The target is a DUF7674 domain-containing protein from Chloroflexota.

Target sequence: MSTWKRIAVQLFPEYSSGLDAFQKPHMNIYQVFFRFEEDIDKYIEANNQEILAKIFKFTEWCFEQRKSNRDIWNAAATAFLEHLADKDERAEIIPLWVKPDVFLDMKDEFKKRRERKGVGKFQILLKKYNQANSTNFQE

Starting minibinder sequence: MKYEGLSPELRELAERLARYGFYVPEDILEEAKGLSDEELEELYERVMTAPIEDYAEFRRKMREVIRELKRRRQ

Computed backbone of the complex, before any changes:
């Protein structure tokens, strides 16, 4: 079993049952992040801090592997992180859960997606992000 | 949610890429239409081995390689 899969199975007993349980042989890293993307709105609505913290801890670990395992970095970016910018409700959690090195890496894609949703929406996100994280990121 | 609204052709392409453990954003997936399995394998290898510093550069590299592969066919 790969390192990322051992970590995912250990962190997420919530995903340990059913046809797409994380331990199943057919489950790859993209499918793990697809399930997070599918479920994130209900976790936000429920204000489920515990599972949100675990999701973003795992996501950050995957994103740190860009040089050693680009596949899991790509899965975190394309299947999950970029879609946080697709909805206002999702974008509100970015300042709370996305660490500064991840935000900086994703910044141009977040900008593109927020601007598609409305004039000035990226500036609102950036201001909130800098305030919450004590950063000084620019457009 | 991510594949909702994709044509059957694009969904099939996404499934072919997933066999390589390679997933591309939907807008780039459209540009990759018509690439052969050999061309998709080359896309994967070139994108996964290129010097990439951030996500924007990764996306640009995907488009660059796709466009080059399509030019070879013509």
């Amino acid at each position: 079993m790969s390192t990322w899969k051992r970590i995912a199975v250990q962190l997420f007993p919530e995903y340990s049952s059913g046809l797409d349980a994380f331990q199943k042989p057919h489950m790859n890293i993209y499918q793990v992040f697809f399930r997070f993307e599918e479920d994130i709105d209900k976790y936000i609505e429920a204000n489920n801090q515990e599972i949100l913290a675990k999701i973003f801890k795992f996501t950050e670990w995957c994103f740190e592997q860009r040089k050693s395992n680009r596949d899991i970095w790509n899965a975190a970016a394309t299947a999950f992180l970029e879609h946080l910018a697709d909805k206002d409700e999702r974008a509100e959690i970015i300042p709370l859960w996305v660490k500064p090195d991840v935000f900086l890496d994703m910044k141009d894609e977040f900008k593109k997606r927020r601007e598609r949703k409305g004039v000035g929406k990226f500036q609102i996100l950036l201001k909130k992000y800098n305030q919450a994280n004590s950063t000084n990121f620019q457009e | 949610m991510k594949y909702e609204g994709l044509s059957p052709e694009l969904r099939e392409l996404a499934e072919r890429l997933a066999r390589y453990g390679f997933y591309v954003p939907e807008d780039i997936l459209e540009e990759a239409k018509g690439l052969s399995d050999e061309e998709l394998e080359e896309l994967y290898e070139r994108v996964m081995t290129a010097p990439i510093e951030d996500y924007a550069e990764f996306r640009r590299k995907m488009r660059e390689v796709i466009r080059e592969l399509k030019r070879r066919r013509q």

Every structure and every shift in binding described here is a computed prediction, with no measurement to confirm it.

Step 1. Can you tell what Met1Ile, at the binder's N-terminus, does to affinity for the target? The starting design has no reliable bound pose, so Met1 has no contacts to go by.

Result: It raises predicted affinity, and this variant becomes the working design. Ile1 only grazes target Phe34 and Glu38, too little contact to explain the gain.

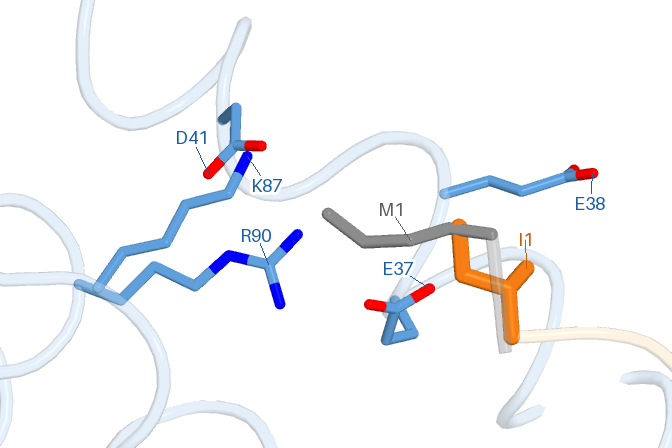
Met1Ile, with the old side chain in gray, the new one in orange, and target residues including Glu37, Glu38 and Asp41 in blue. Throughout, dashed lines are the polar contacts of just the one model drawn; the description keeps to bonds found in a majority of the models.

Step 2. Would Met48Trp + Ala56Arg + Phe58Gln set this binder back? In helix 3, Met48 rests against target Arg70 and Asp71. In helix 4, Ala56 touches target Asp108, and Phe58 lies against target Arg70, Trp73 and Asn74.

Result: Yes, predicted binding worsens sharply, and the changes are dropped. The binder no longer docks convincingly. Losing an aromatic ring beside target Trp73 could be responsible, as could crowding by either larger side chain.

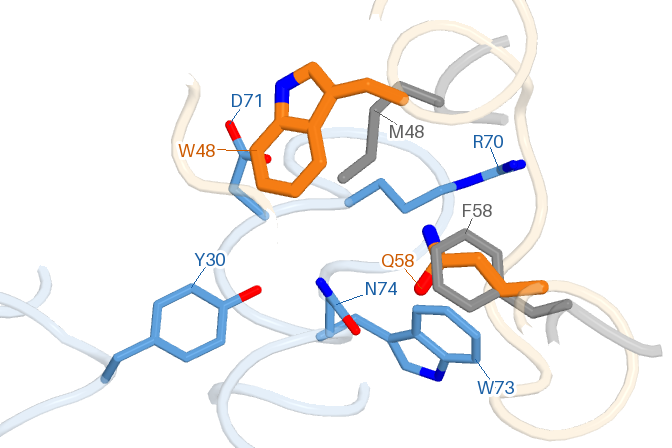
Met48Trp and Phe58Gln, overlaid on the earlier pose, near target Arg70, Asp71, Trp73 and Asn74.

Step 3. True or false: with Asp54Pro + Ala56Leu, the binder no longer binds as well as the working design? Asp54, in the loop before helix 4, touches target Asp105 and sits near the like charge of target Asp108, which Ala56 contacts.

Result: True, it is predicted to bind far less well, with no dependable pose. Proline may distort the loop, or leucine may be too greasy for this acidic patch.

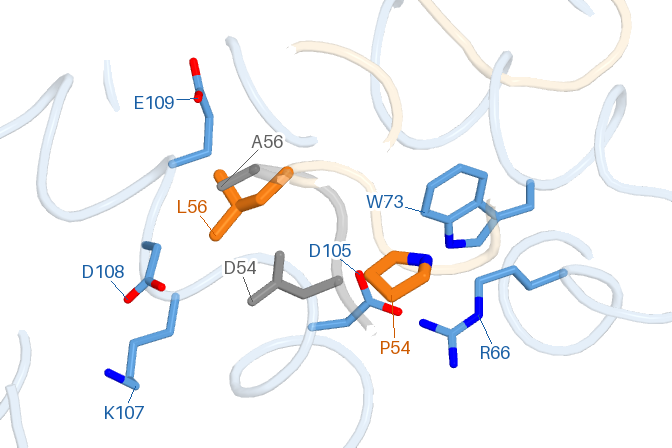
Asp54Pro + Ala56Leu, overlaid on the earlier pose, near target Asp105, Asp108 and Glu109.

Step 4. Is Ile52Phe an upgrade? Ile52, in the same binder loop, nestles against target Arg70 and Trp73.

Result: No, a large predicted downgrade. This change alone leaves the binder without a clear placement, suggesting that the site needs a particular shape as well as a hydrophobic side chain.

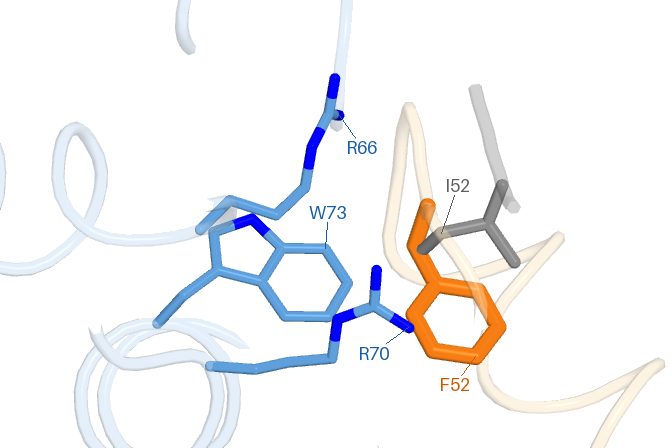
Ile52Phe, overlaid on the earlier pose, near target Arg66, Arg70 and Trp73.

Step 5. What does Asp54Asn + Ala56Asn + Glu57Asp do to affinity? Binder Asp54 touches target Asp105 and lies near target Asp108, the partner of Ala56. Glu57, in helix 4, makes no lasting contact.

Result: It raises predicted affinity, and all three changes enter the working design. Asn54 and Asn56 touch target Asp105 and Asp108 respectively, Asp57 stays unengaged, and binder Ile52 loses touch with target Trp73. A neutral amide at position 54 plausibly relieves repulsion while keeping aspartate's shape, though its share of the gain is not isolated.

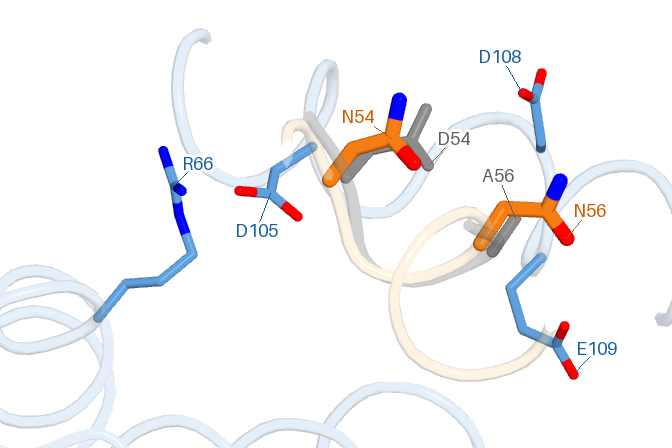
Asp54Asn and Ala56Asn with target Arg66, Asp105, Asp108 and Glu109.

Step 6. Would Gly21Tyr + Val47Gly + Met48Gln be a move backward? The binder's loop residue Gly21 brushes target Tyr30 and Asp71. In helix 3, Val47 has a backbone hydrogen bond to target Arg70, and Met48 leans on that same arginine.

Result: Yes, modelled binding is much worse, and no trustworthy pose emerges. Tyrosine may not fit where glycine sits, while the other two changes may loosen helix 3 and its hold on the arginine.

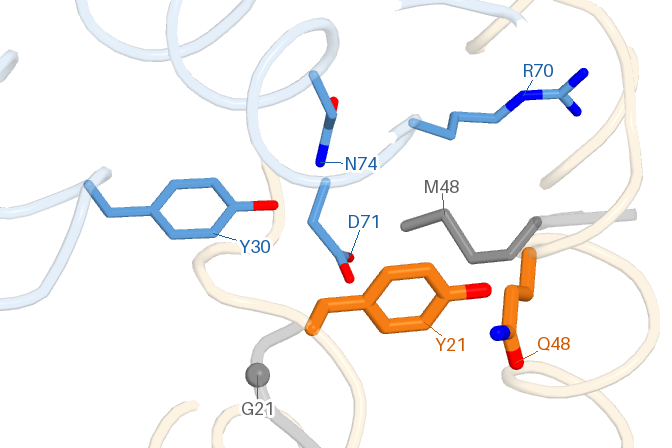
Met48Gln and Gly21Tyr, overlaid on the earlier pose, near target Tyr30, Arg70 and Asp71.

Step 7. True or false: Phe22Asn + Tyr23Trp + Tyr55Leu weakens binding? In the binder loop, Phe22 skims target Tyr30 and Asn74. Tyr23 lies against target Tyr30 and Phe34, with a hydrogen bond to Asn28 and a backbone one to Asn74. Tyr55, in helix 4, sits among target Trp73, Ala77, Thr78, Glu82, Met106 and Glu109, with a hydrogen bond to Glu82 and backbone bonds to Asp105.

Result: True, predicted binding is far weaker, and the pose becomes uncertain. Removing the well-connected Tyr55 is a likely cause, but the loop changes may contribute.

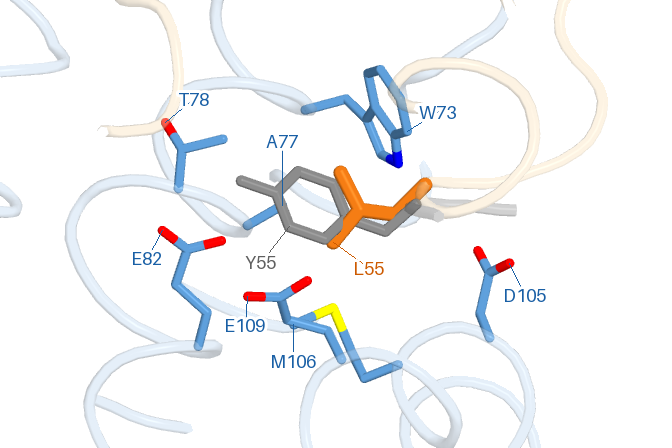
Tyr55Leu with target Trp73, Ala77, Thr78, Glu82 and Met106.

Step 8. Is Tyr44Arg + Tyr55Lys an upgrade? Tyr44, in helix 3, touches and hydrogen-bonds to target Asp71, while binder Tyr55 fills the site between target Trp73 and Glu82.

Result: No, a severe predicted downgrade, with no settled pose. Positive charges look suited to these acidic partners, but probably cannot replace the rings' packing and precisely placed hydroxyls.

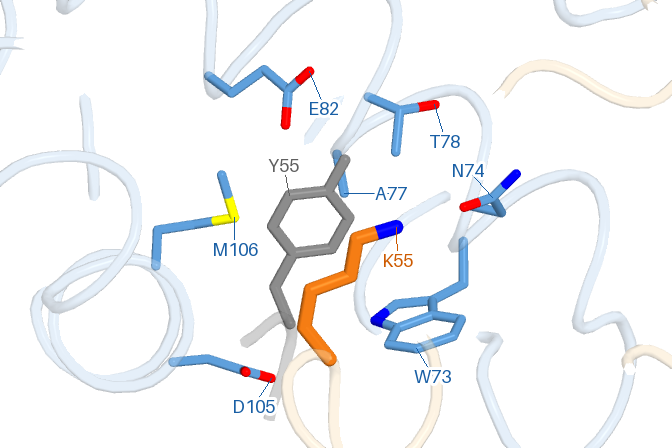
Tyr55Lys with target Trp73, Glu82, Asp105 and Met106.

Step 9. What happens to affinity with Ala18Leu + Tyr23Leu? Ala18, in helix 1, has no regular partner. Binder Tyr23 lies on target Tyr30 and Phe34 and hydrogen-bonds to target Asn28 and Asn74.

Result: Predicted affinity rises greatly, and both changes are carried forward. Both leucines press against target Tyr30 and Phe34. Leu23 also reaches target Thr78 and Ala79, keeping the backbone bond to Asn74 but giving up the bond to Asn28. Elsewhere, binder Asp27 gains a salt bridge to target Lys112, and binder Ile52 trades a backbone bond to target Arg66 for packing against Arg66 and Trp73. Together, the leucines probably bury the target's aromatic patch more fully.

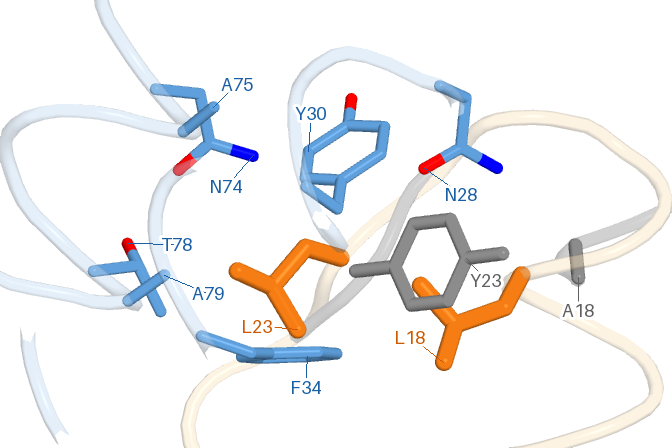
Ala18Leu + Tyr23Leu with target Tyr30, Phe34, Thr78 and Ala79.

Step 10. Would Lys2Leu + Tyr44Asn + Phe58Ile cost the binder ground? Near its N-terminus, Lys2 touches target Phe34 and forms a salt bridge with target Glu37. Tyr44 hydrogen-bonds to target Asp71, and Phe58 meets target Arg70, Trp73 and Asn74.

Result: Yes, computed binding falls steeply, and no credible complex forms. Lost charge at position 2, shorter reach at 44 and the missing ring at 58 could each matter.

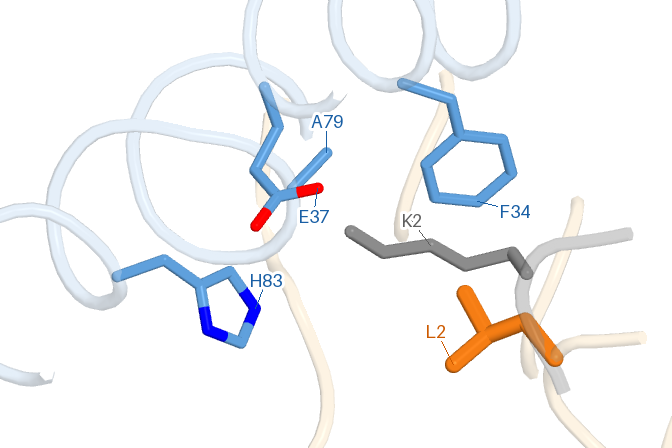
Lys2Leu, overlaid on the earlier pose, near target Phe34 and Glu37.

Step 11. True or false: with Leu23Tyr + Ile52Leu, the binder falls short of the working design? Leu23 contacts target Tyr30, Phe34, Asn74, Thr78 and Ala79, and Ile52 contacts target Arg66, Arg70 and Trp73.

Result: True, it is expected to bind much less well. Tyr23 adds a backbone bond to target Tyr30 but misses Ala79. Leu52 has a backbone bond to target Arg66 but packs only against Arg70, and binder Tyr55 loses a hydrogen bond to target Thr78. Poorer packing in either loop may outweigh the added bonds.

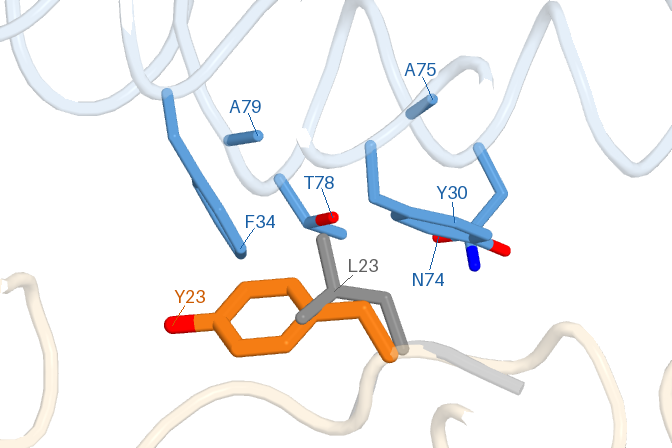
Leu23Tyr with target Tyr30, Phe34, Thr78 and Ala79.

Step 12. Does Glu53Ser + Tyr55Leu count as an upgrade? The binder's loop residue Glu53 lightly touches target Arg66 and Asp105. Tyr55 fills its site, hydrogen-bonding to target Thr78 and Glu82.

Result: No, a major predicted downgrade. Ser53 just grazes target Arg66. Leu55 keeps target Trp73, Ala77, Met106 and a backbone bond to Asp105, but loses Thr78, Glu82 and Glu109. New hydrogen bonds appear elsewhere, while binder Asp27 loses its salt bridge. Leucine seems to satisfy only the nonpolar part of tyrosine's site.

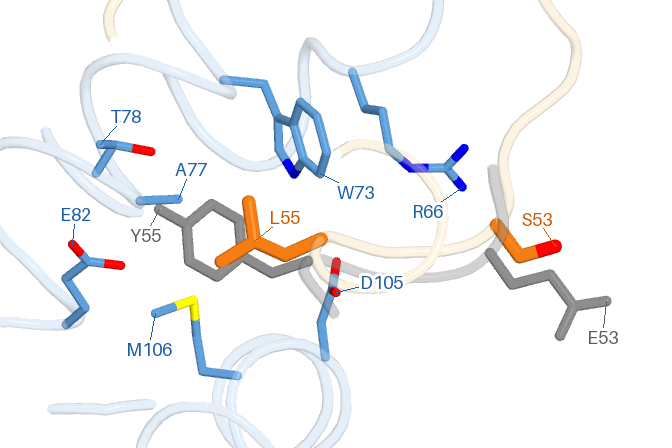
Glu53Ser + Tyr55Leu with target Arg66, Trp73, Thr78 and Glu82.

Step 13. How does affinity respond to Leu23Tyr + Ala50Met + Asn54Glu? All three sit in binder loops: Leu23 covers target Tyr30 and Phe34, Ala50 has a backbone bond to target Arg70, and Asn54 touches target Asp105.

Result: Predicted affinity drops a long way, and the binder cannot be placed reliably. Glutamate may restore repulsion at the acidic patch, and the bulkier residues at 23 and 50 may fit poorly.

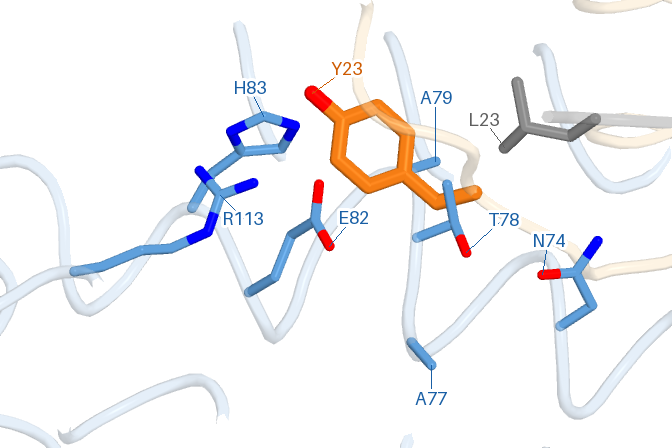
Leu23Tyr, overlaid on the earlier pose, near target Asn74, Thr78 and Ala79.

Step 14. Would Gly21Trp + Thr49Tyr + Tyr55His be a setback? Binder Gly21 now has a backbone bond to target Tyr30. Thr49, in helix 3, hardly reaches target Arg70, and Tyr55 bonds to target Thr78 and Glu82.

Result: Yes, predicted binding suffers badly, leaving no clear pose. Histidine may be too short to stand in for tyrosine, and the two added bulky rings may obstruct docking.

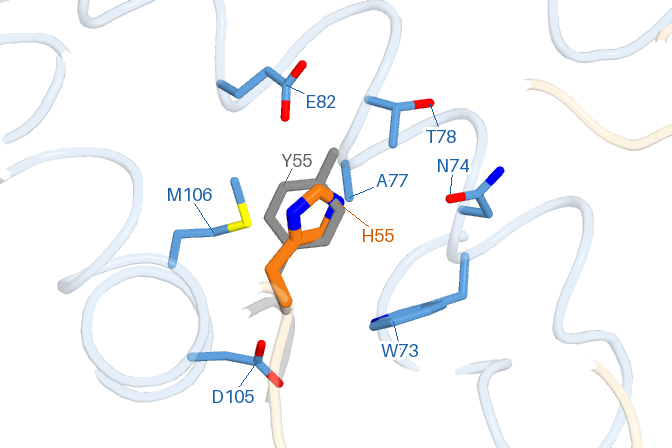
Tyr55His with target Trp73, Thr78, Glu82 and Met106.

Step 15. True or false: Phe22Tyr + Tyr55Gln loosens the binder's hold? Phe22 makes only glancing contact with target Tyr30 and Asn74, while Tyr55 spans the site from target Trp73 to Glu82.

Result: True, the modelled hold is far weaker. Tyr22 settles against target Tyr30, but binder Leu23 slips off target Thr78 and Ala79. Gln55 retains the same reduced set of contacts as leucine in step 12, and new backbone bonds elsewhere do not compensate. Polarity without tyrosine's ring and reach appears insufficient, although Tyr22 may share the blame.

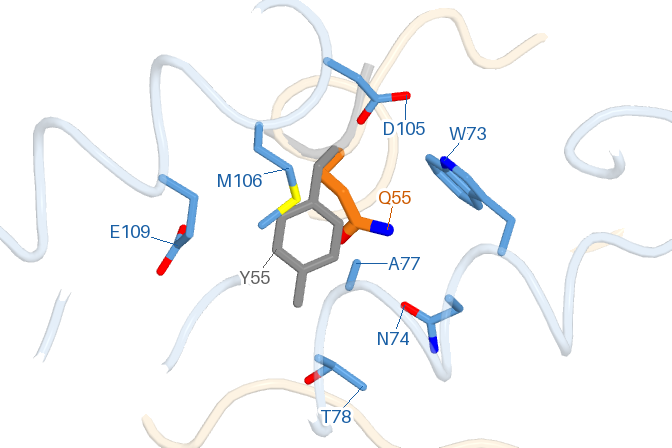
Tyr55Gln with target Trp73, Ala77, Asp105 and Met106.

Step 16. Is Gly21Val an upgrade? Binder Gly21 has a backbone hydrogen bond to target Tyr30.

Result: No, a steep predicted downgrade, with no convincing bound arrangement. The loop probably needs glycine's small size or its access to backbone angles that other residues disfavor, which also fits steps 6 and 14.

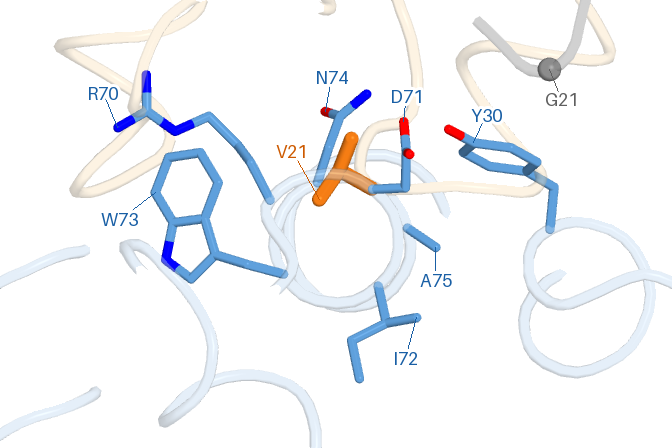
Gly21Val, overlaid on the earlier pose, near target Tyr30, Asp71 and Asn74.

Step 17. What does Lys2Tyr + Ile52Asp + Asn54Phe do to affinity? Binder Lys2 pairs with target Glu37 beside Phe34, Ile52 rests on target Arg66, Arg70 and Trp73, and Asn54 meets target Asp105.

Result: It lowers predicted affinity greatly, and the pose is unresolved. Despite the nearby arginines, aspartate likely cannot replace isoleucine's nonpolar packing. The lost lysine charge and a greasy ring by the acidic patch may add to the cost.

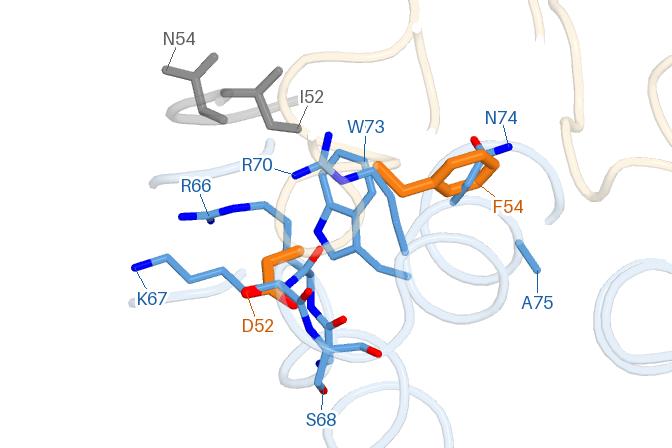
Ile52Asp and Asn54Phe, overlaid on the earlier pose, near target Arg66, Arg70 and Trp73.

The best design overall comes from step 9. It carries Met1Ile + Ala18Leu + Tyr23Leu + Asp54Asn + Ala56Asn + Glu57Asp, has a confidently modelled interface, and is predicted to bind far better than the start.

Final sequence: IKYEGLSPELRELAERLLRYGFLVPEDILEEAKGLSDEELEELYERVMTAPIENYNDFRRKMREVIRELKRRRQ

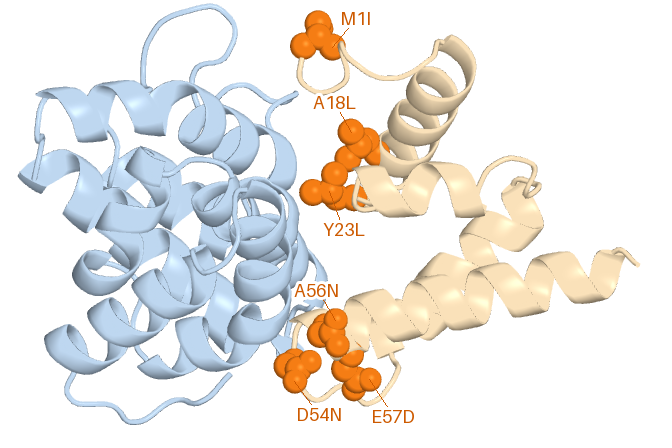
The final complex, with the target in pale blue, the binder in pale orange, and side chains that differ from the start as orange spheres.

For this target, the predictions favor tyrosine at binder position 55, with its ring against target Trp73, Ala77 and Met106 and hydrogen bonds to Thr78 and Glu82. Every variant replacing it fares far worse, though each also carries other changes. They also favor leucines at binder positions 18 and 23 over target Tyr30 and Phe34, and the binder's nonpolar Met48, Ile52 and Phe58 around target Arg70.

At the edges, the favored design sets neutral, polar asparagines at 54 and 56 beside target Asp105 and Asp108. Binder Lys2, Asp27 and Tyr44 pair with target Glu37, Lys112 and Asp71 respectively, and binder Arg59 with target Glu82 and Glu109.

The clearest things to avoid are valine in place of binder Gly21 and phenylalanine in place of Ile52, since each alone is predicted to do great harm. With less certainty, the predictions also discourage other replacements at those two positions, large aromatics at 23, negative charge at 54, and trading a well-packed side chain for a charged one merely because an opposite charge lies nearby.